Our starting design was a minibinder of 63 residues, folded into three helices and set against Ribonuclease H, an enzyme that cuts the RNA strand of RNA–DNA hybrids.

The target: MSKKEVIIYTDGACSGNPGAGGWAAIILFQDYRKDIYGREENTTNNKMELTAVINGLKALKFSCNINLYTDSLYIKHGITEWINKWKVNGWKTSNKKSVKNMELWKELDNVASQHEIDWKWVKAHSGNKYNEEADSLARKAIIDA

The starting binder: LAELFRAISMIPDNKEKLKGVYTEKEFAQAKRIEWALLVDGKITAEDRKKYDRLMAKLRKYLQ

In silico complex, binder last:
């Protein structure tokens, strides 16, 4: 069985903490491209980063091999350091409180489990074309509401 | 729906083996239908007719 190779770029933006936020995902398959984005009121940047990844993954109706690019340090630390510990300890921080954005993290874990994901951590403003375009789409979603 | 996606994917996935069966235009049609199923989970009635014709050719080849 041969899974499809897909590339996804995600970004989130927020005008405050809390404030109006936007999220975007750019989905690339061979020569095809799909851009998805949305706006939320009274949210945070970290919620928008999570939402962008969740919605990017949900846009694929079948299991894929995914190269997922993000400049979010929050997503990076969650995926590489925190999530596996959270899943076994009941979603608690070291201080025994529920993790911030627990429901969004649970949703991300659920949708991510349906794919084979190679996470690609990029530096913000490093000149990556699609990362910059995802950022622009997320910020435009805030303005064009 | 998964069956449709799996079946159409056979055409671009086996392009070298199927060069005698399909034209380049038909390979492009298969790829576009594959994409639509992947991101929309559905195809238009018009694309379904193209899908059916592509599958009919494949079935004859596999006989």
């Amino acid at each position: 069985m041969s899974k499809k190779e897909v590339i996804i770029y995600t970004d989130g933006a927020c005008s405050g903490n809390p404030g109006a936020g936007g999220w975007a995902a750019i989905i690339l398959f061979q020569d095809y491209r799909k851009d998805i984005y949305g706006r939320e009121e009274n949210t945070t940047n970290n919620k928008m980063e999570l939402t962008a990844v969740i919605n990017g993954l949900k846009a694929l109706k079948f299991s894929c091999n995914i190269n997922l690019y993000t400049d979010s340090l929050y997503i990076k630390h969650g995926i590489t350091e925190w999530i596996n510990k959270w899943k076994v300890n009941g979603w608690k921080t070291s201080n025994k409180k529920s993790v911030k954005n627990m429901e969004l993290w649970k949703e991300l874990d659920n949708v991510a489990s349906q794919h084979e994901i190679d996470w690609k951590w990029v530096k913000a403003h490093s000149g990556n074309k699609y990362n910059e375009e995802a950022d622009s789409l997320a910020r435009k979603a805030i303005i064009d509401a | 729906l998964a069956e449709l996606f799996r079946a159409i994917s056979m055409i671009p996935d086996n392009k070298e083996k199927l060069k005698g069966v399909y034209t380049e235009k038909e390979f492009a049609q298969a790829k576009r239908i594959e994409w639509a199923l992947l991101v929309d989970g559905k195809i238009t009635a018009e694309d379904r007719k193209k899908y059916d014709r592509l599958m009919a050719k494949l079935r004859k080849y596999l006989q």

The binder's second helix supplied most of the interface. Its Trp35 lay against target Phe29, Tyr32, Arg33 and Lys34, while its Leu38 met target Phe29, Leu60 and Phe62. From the first helix, Phe5 rested on target Lys4 and Phe62. Around these hydrophobic contacts, binder Asp13 and Glu34 formed salt bridges with target Lys4, and binder Asp40 formed another with target Lys34.

All the structures and binding effects here were computed, and would need experiments to confirm them. Each variant was built on the best design so far, the current lead, and compared with it.

## Variant 1

We began with p.Ser9Ala/p.Arg32Gln/p.Leu38Gln/p.Val39Ile, and the predicted outcome for binding was a steep decline. The variant could not be placed reliably on the target. Binder Leu38 had sat among three hydrophobic target side chains, where a polar glutamine would plausibly be uncomfortable, but the other three changes may have contributed.

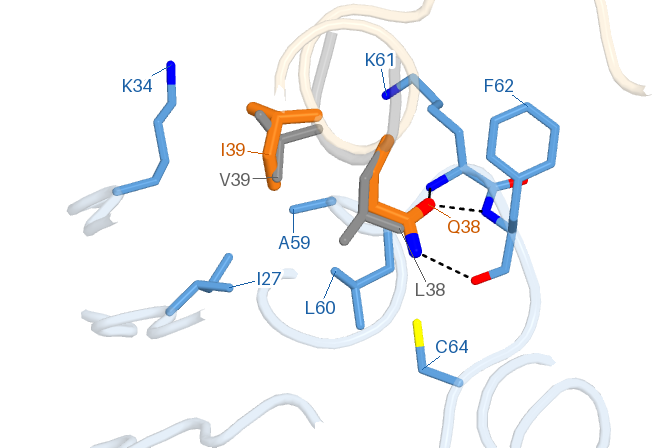
The changes p.Leu38Gln/p.Val39Ile near target Lys34, Leu60 and Phe62, with old side chains gray, new ones orange and target residues blue. Here and below, any dashes link polar atoms that lie close in one sampled model; only those that persist from model to model count as bonds in the text.

## Variant 2

The p.Met10Arg/p.Asp13Glu/p.Thr23Ser/p.Lys31Arg variant was expected to bind more avidly than the current lead. Binder Lys31 had only grazed target Gln30 and Tyr32, whereas arginine, whose flat guanidinium group suits aromatic neighbours, settled against both. Binder Glu13 kept the salt bridge to target Lys4 with a longer reach, and positions 10 and 23 made no lasting contact. No single change could claim the credit, and all four were carried forward.

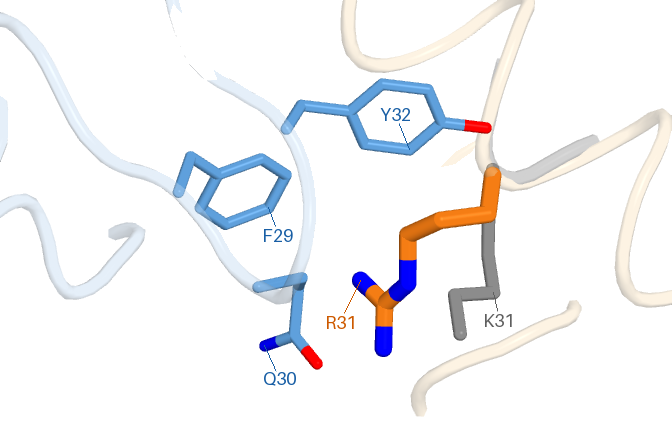
The change p.Lys31Arg beside target Phe29, Gln30 and Tyr32.

## Variant 3

In the p.Arg6Glu/p.Arg31Ala/p.Trp35Arg/p.Leu38Ala variant, modelled recognition of the target was far poorer than in the current lead. No dependable binding arrangement emerged. Binder Trp35 and Leu38 had both covered target Phe29, so putting a charge at one and a mere methyl group at the other probably dismantled the hydrophobic centre of the interface.

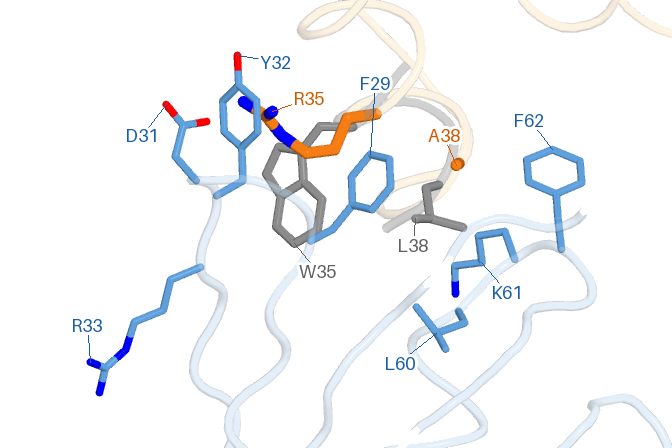
The changes p.Trp35Arg/p.Leu38Ala, overlaid on the earlier design's pose, near target Phe29, Tyr32 and Phe62.

## Variant 4

The p.Trp35Phe/p.Asp40Asn variant showed reduced predicted binding. Phenylalanine reached the same target residues as tryptophan, though with a smaller ring system, and neutral Asn40 held target Lys34 by a hydrogen bond in place of the salt bridge. A backbone hydrogen bond to target Tyr32 also moved from binder Arg32 to Ala28. Either less aromatic surface or the missing charge could have explained the decline.

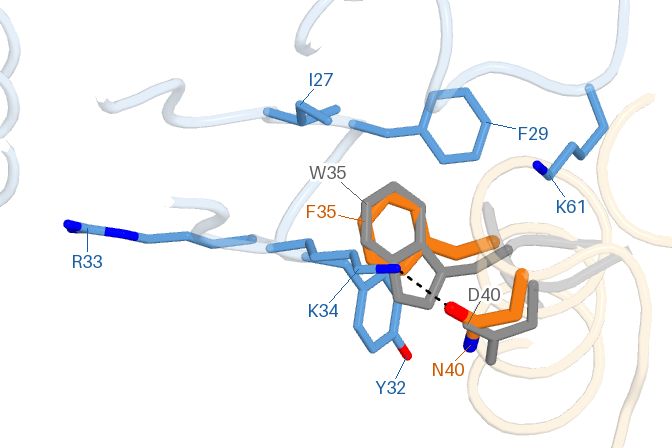
The changes p.Trp35Phe/p.Asp40Asn with target Phe29, Tyr32, Arg33 and Lys34.

## Variant 5

Next came p.Glu13Asp/p.Ala28Glu/p.Arg31Glu/p.Lys50Tyr, and the computed outcome for binding was a decline. Binder Glu31 stayed against target Gln30 but gave up arginine's contact with target Tyr32, which binder position 28 still only skimmed. The shorter Asp13 kept its salt bridge to target Lys4, although binder Ser9 lost a hydrogen bond to that lysine. Position 50 remained off the interface, so the two lost contacts seemed the likelier causes.

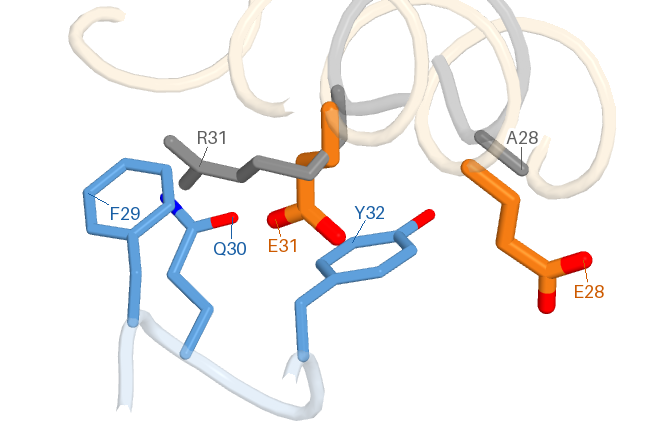
The changes p.Ala28Glu/p.Arg31Glu near target Phe29, Gln30 and Tyr32.

## Variant 6

The p.Arg6Gln/p.Val39Phe variant was predicted to bind less avidly than the current lead. The larger Phe39 reached target Ile27 and Ala59, but lost valine's backbone hydrogen bond to target Lys34. Binder Gln6 let go of target Met1, and binder Arg31 and Trp35 also shed contacts. Perhaps the bulky ring nudged the helix out of position, gaining local contact at the expense of the wider fit.

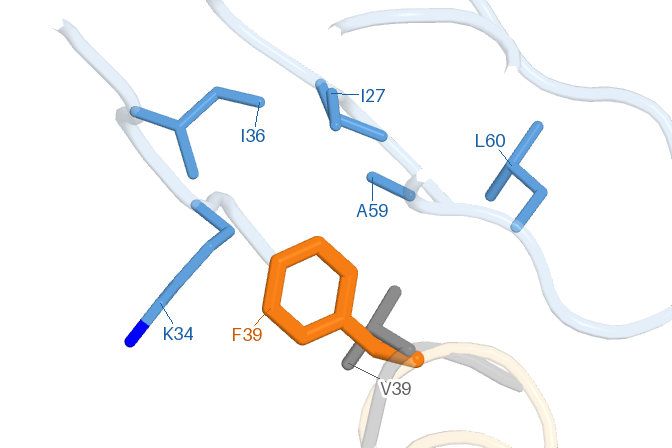
The change p.Val39Phe among target Ile27, Lys34 and Ala59.

## Variant 7

In the p.Leu1Met/p.Pro12Leu variant, predicted recognition of the target improved over the current lead. Direct contacts did not explain this: binder Met1 touched target Phe62 less than leucine had, and position 12 had no stable partner before or after. Next door, however, binder Glu13 gained a hydrogen bond to the backbone of target Ser2. Proline lacks the amide hydrogen that a helix uses, so replacing it may have regularised the first helix and positioned Glu13 better. Both changes were carried forward.

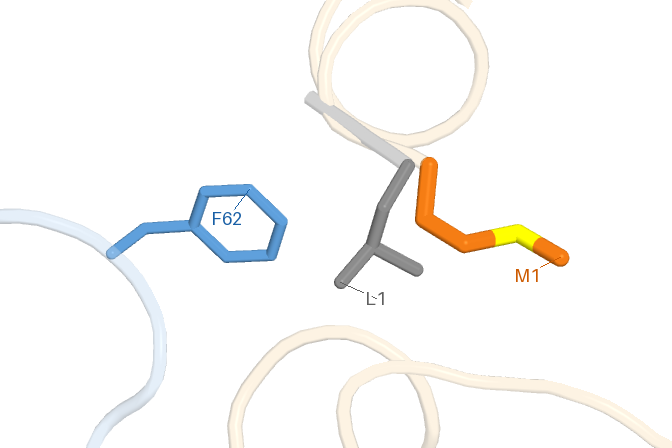
The change p.Leu1Met beside target Phe62.

## Variant 8

The p.Arg6Leu/p.Arg32Leu variant showed essentially unchanged binding in the predictions. Binder Leu6 leaned on target Met1 as arginine had, while position 32 exchanged a backbone hydrogen bond to target Tyr32 for packing against it. Neither positive charge appeared essential, and the current lead stayed.

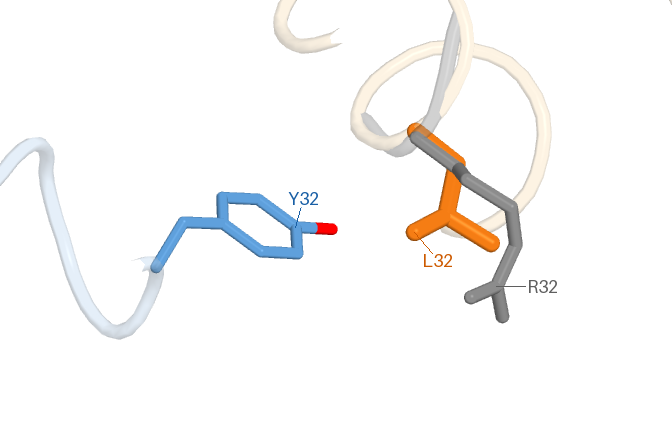
The change p.Arg32Leu beside target Tyr32.

## Variant 9

The binder then received p.Phe5Ser/p.Arg6His/p.Arg32Gln/p.Leu37Val, and predicted binding fell sharply. Binder Phe5 had spanned target Met1, Lys4 and Phe62, but serine retained only Phe62. Binder Leu38 also shifted from target Phe62 to Lys4. New contacts from binder Gln32 to target Tyr32 and from binder Val37 to target Phe62 did not compensate, suggesting that the missing ring mattered.

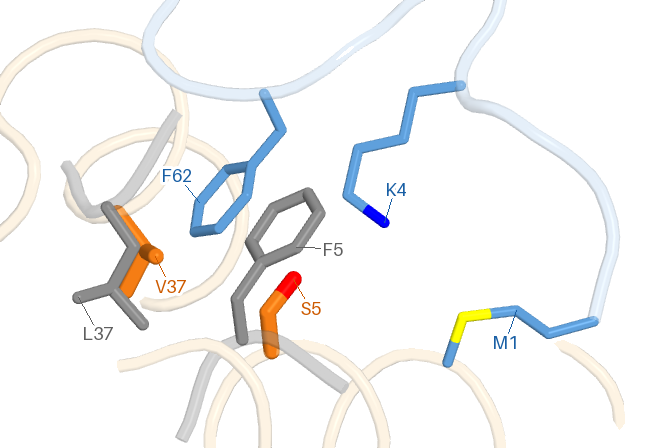
The changes p.Phe5Ser/p.Leu37Val with target Met1, Lys4 and Phe62.

## Variant 10

The p.Ala2Gln/p.Phe5Gly/p.Glu34Val/p.Trp35Leu variant was expected to bind far less avidly than the current lead. Its position on the target was uncertain. Two aromatic side chains had disappeared along with an acidic partner for target Lys4, and any of those losses could have been costly.

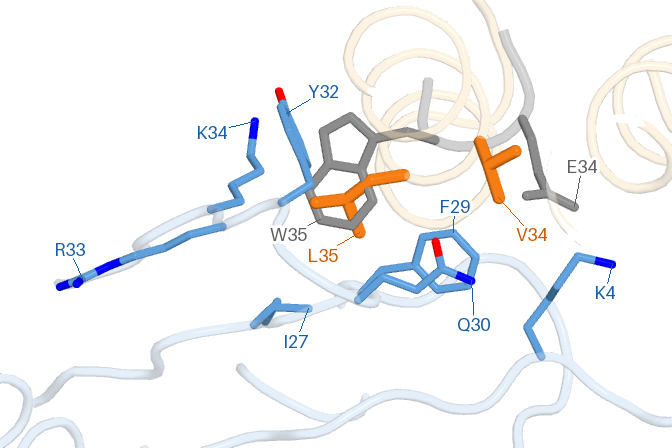
The changes p.Glu34Val/p.Trp35Leu near target Lys4, Phe29 and Tyr32.

## Variant 11

In the p.Phe5Lys/p.Arg10Lys/p.Glu13Leu/p.Arg32Gly variant, computed recognition was much poorer than in the current lead. Binder Leu13 could make neither the salt bridge to target Lys4 nor the hydrogen bond to target Ser2, and rested on target Met1 instead. Binder Lys5 kept only target Phe62. Contacts at positions 10 and 32 were unchanged, glycine's backbone still bonding to target Tyr32, which pointed toward positions 5 and 13.

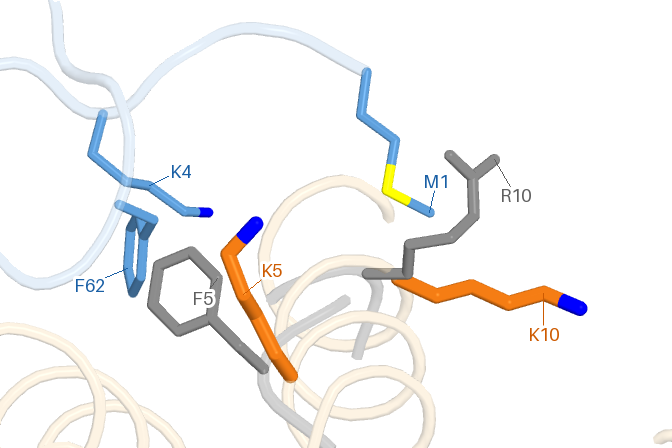
The changes p.Phe5Lys/p.Arg10Lys with target Met1, Lys4 and Phe62.

## Variant 12

The p.Met1Ile/p.Glu13Leu/p.Trp35Met/p.Leu38Tyr variant showed greatly reduced predicted binding. With no trustworthy complex, the reasons could only be inferred. Methionine lacked tryptophan's broad face, tyrosine may have crowded leucine's place beside target Phe29 and Phe62, and target Lys4 again lost an acidic partner.

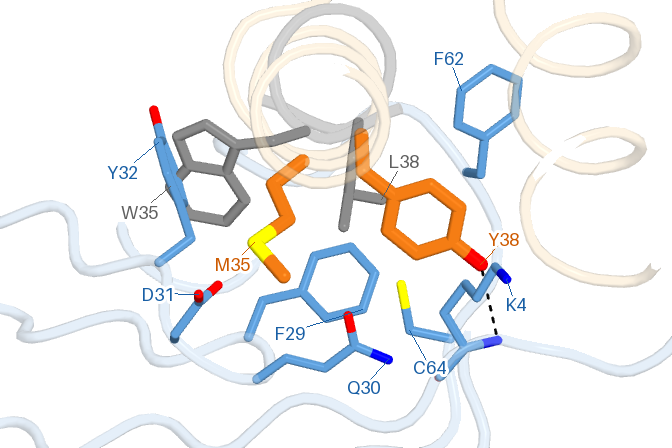
The changes p.Trp35Met/p.Leu38Tyr near target Phe29, Tyr32 and Phe62.

## Variant 13

With p.Ala28Pro/p.Glu34Asp/p.Trp35Ser/p.Leu38Phe, the modelled outcome for binding was a large decline. All four changes fell in the second helix, and no convincing placement was found. Serine could hardly have covered the target surface that tryptophan had, and proline may have distorted the helix, but neither effect was isolated.

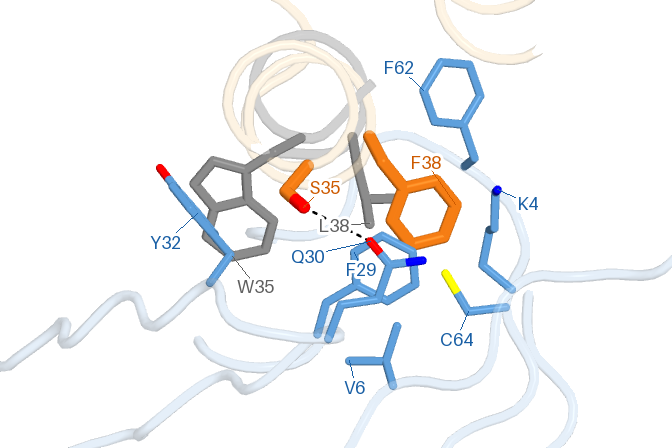
The changes p.Trp35Ser/p.Leu38Phe near target Phe29, Tyr32 and Phe62.

## Variant 14

The p.Arg10Lys/p.Ala28Ile/p.Glu34Val/p.Asp40Lys variant was predicted to bind much less avidly than the current lead. It found no reliable seat even though binder Phe5, Trp35 and Leu38 remained. Acids that had paired with target Lys4 and Lys34 were gone, and binder Lys40 might have repelled the latter. The hydrophobic side chains apparently needed electrostatic support.

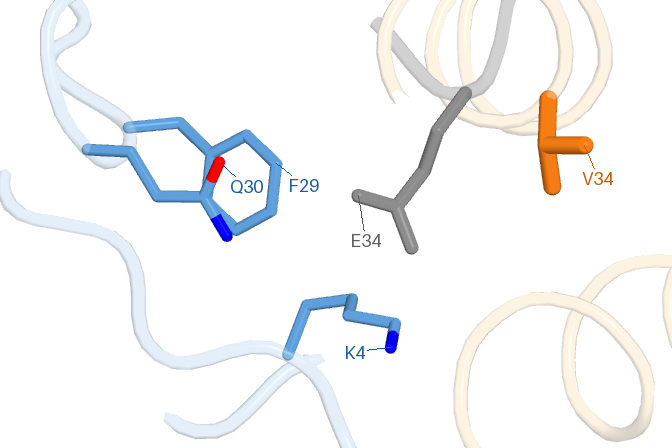
The change p.Glu34Val, overlaid on the earlier design's pose, near target Lys4, Phe29 and Gln30.

## Variant 15

In the p.Arg32His/p.Leu38Met variant, predicted recognition was about equal to that of the current lead, which was retained. Both positions kept their backbone hydrogen bonds, to target Tyr32 and Lys61 respectively. Binder Met38 stayed on target Phe29 while trading target Leu60 and Phe62 for Lys4. A flexible hydrophobic chain of roughly leucine's size seemed acceptable here.

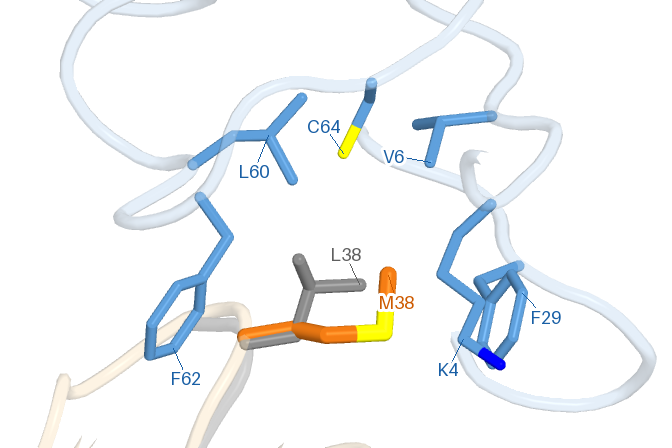
The change p.Leu38Met among target Lys4, Phe29, Leu60 and Phe62.

## Variant 16

The p.Leu4Pro/p.Arg6Glu/p.Asn14Ser/p.Tyr61Phe variant showed about the same computed binding and was not kept. Binder positions 4, 14 and 61 had no persistent target contact before or after. Binder Glu6 still lay against target Met1 despite the charge reversal, suggesting that this contact depended little on charge.

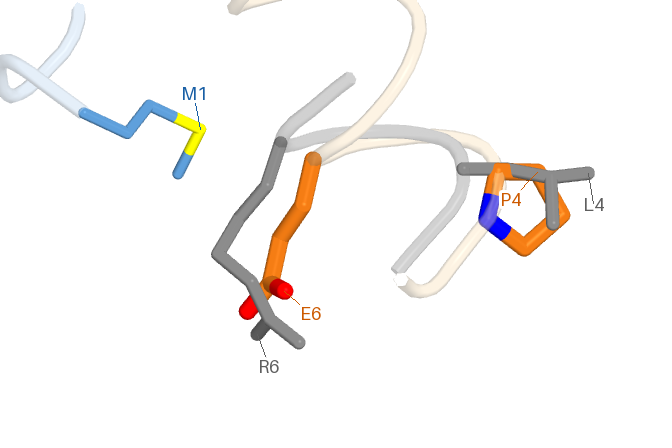
The changes p.Leu4Pro/p.Arg6Glu with target Met1.

## Variant 17

The changes p.Met1Tyr/p.Glu13His/p.Arg31Lys/p.Trp35Leu were made, and the predicted outcome for binding was a severe decline. The complex was too uncertain to read. Binder positions 1 and 31 had only brushed the target in the current lead, so suspicion fell on the loss of the tryptophan ring and of the acid facing target Ser2 and Lys4.

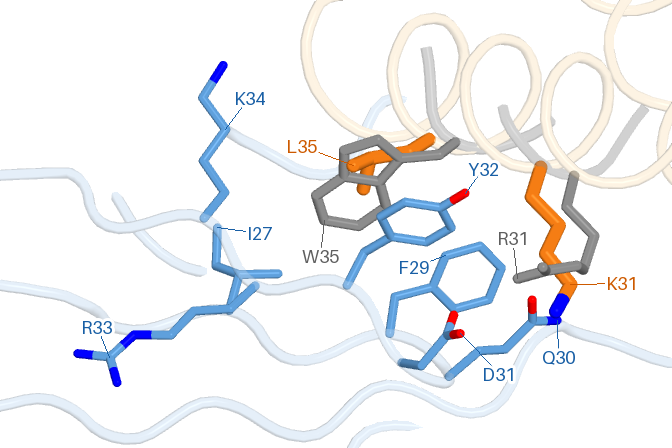
The changes p.Arg31Lys/p.Trp35Leu near target Phe29, Gln30, Tyr32 and Lys34.

## Variant 18

The p.Arg6Lys/p.Ser9Glu variant was expected to bind far less avidly than the current lead. Binder Lys6 preserved the contact with target Met1. Binder Ser9 had touched that methionine and hydrogen-bonded to target Lys4, whereas glutamate left the methionine and formed a salt bridge with the lysine. These contacts did not readily explain so large a drop. Since position 6 had tolerated other residues, glutamate was the likelier cause, perhaps crowding a lysine already served by binder Glu13 and Glu34.

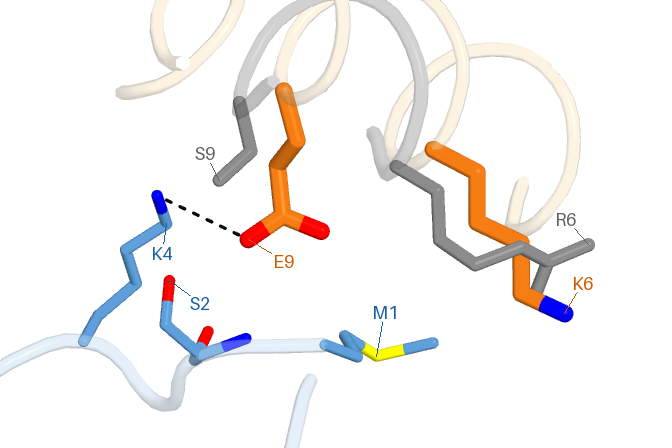
The changes p.Arg6Lys/p.Ser9Glu with target Met1, Ser2 and Lys4.

## The final design and the target's preferences

The best design overall was variant 7, which differed from the start by p.Leu1Met/p.Met10Arg/p.Pro12Leu/p.Asp13Glu/p.Thr23Ser/p.Lys31Arg. It was predicted to bind far better than the starting design, with a confidently modelled interface.

Its sequence: MAELFRAISRILENKEKLKGVYSEKEFAQARRIEWALLVDGKITAEDRKKYDRLMAKLRKYLQ

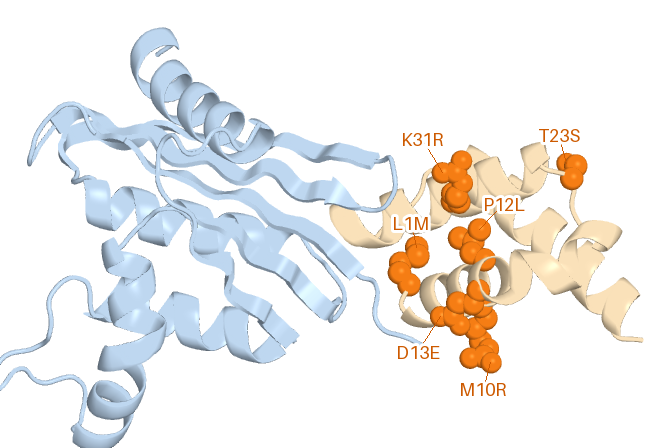
The whole final complex, with the target pale blue, the binder pale orange and side chains that differ from the start as orange spheres.

The predictions favored a hydrophobic centre over target Phe29 and Phe62, made of the binder's aromatic Phe5, its broad Trp35 and a medium-sized chain, leucine or methionine, at position 38. Every variant without an aromatic residue at 35 lost its reliable placement. Around that centre they favored acids facing the target's lysines: binder Glu13 and Glu34 for Lys4, and binder Asp40 for Lys34. Compact residues were preferred alongside, with serine at binder position 9 and valine at 39, while positions 6 and 32 accepted varied chemistry.

The predicted gains came from changes at or beyond the rim, including the removal of a helical proline, with the centre left intact. Because changes always came in groups, each preference remained an inference. With that caution, the predictions argued against stripping the aromatic rings, removing the lysines' acidic partners, putting a polar, tiny or aromatic residue at binder position 38, or adding bulk at 39 or another acid at 9.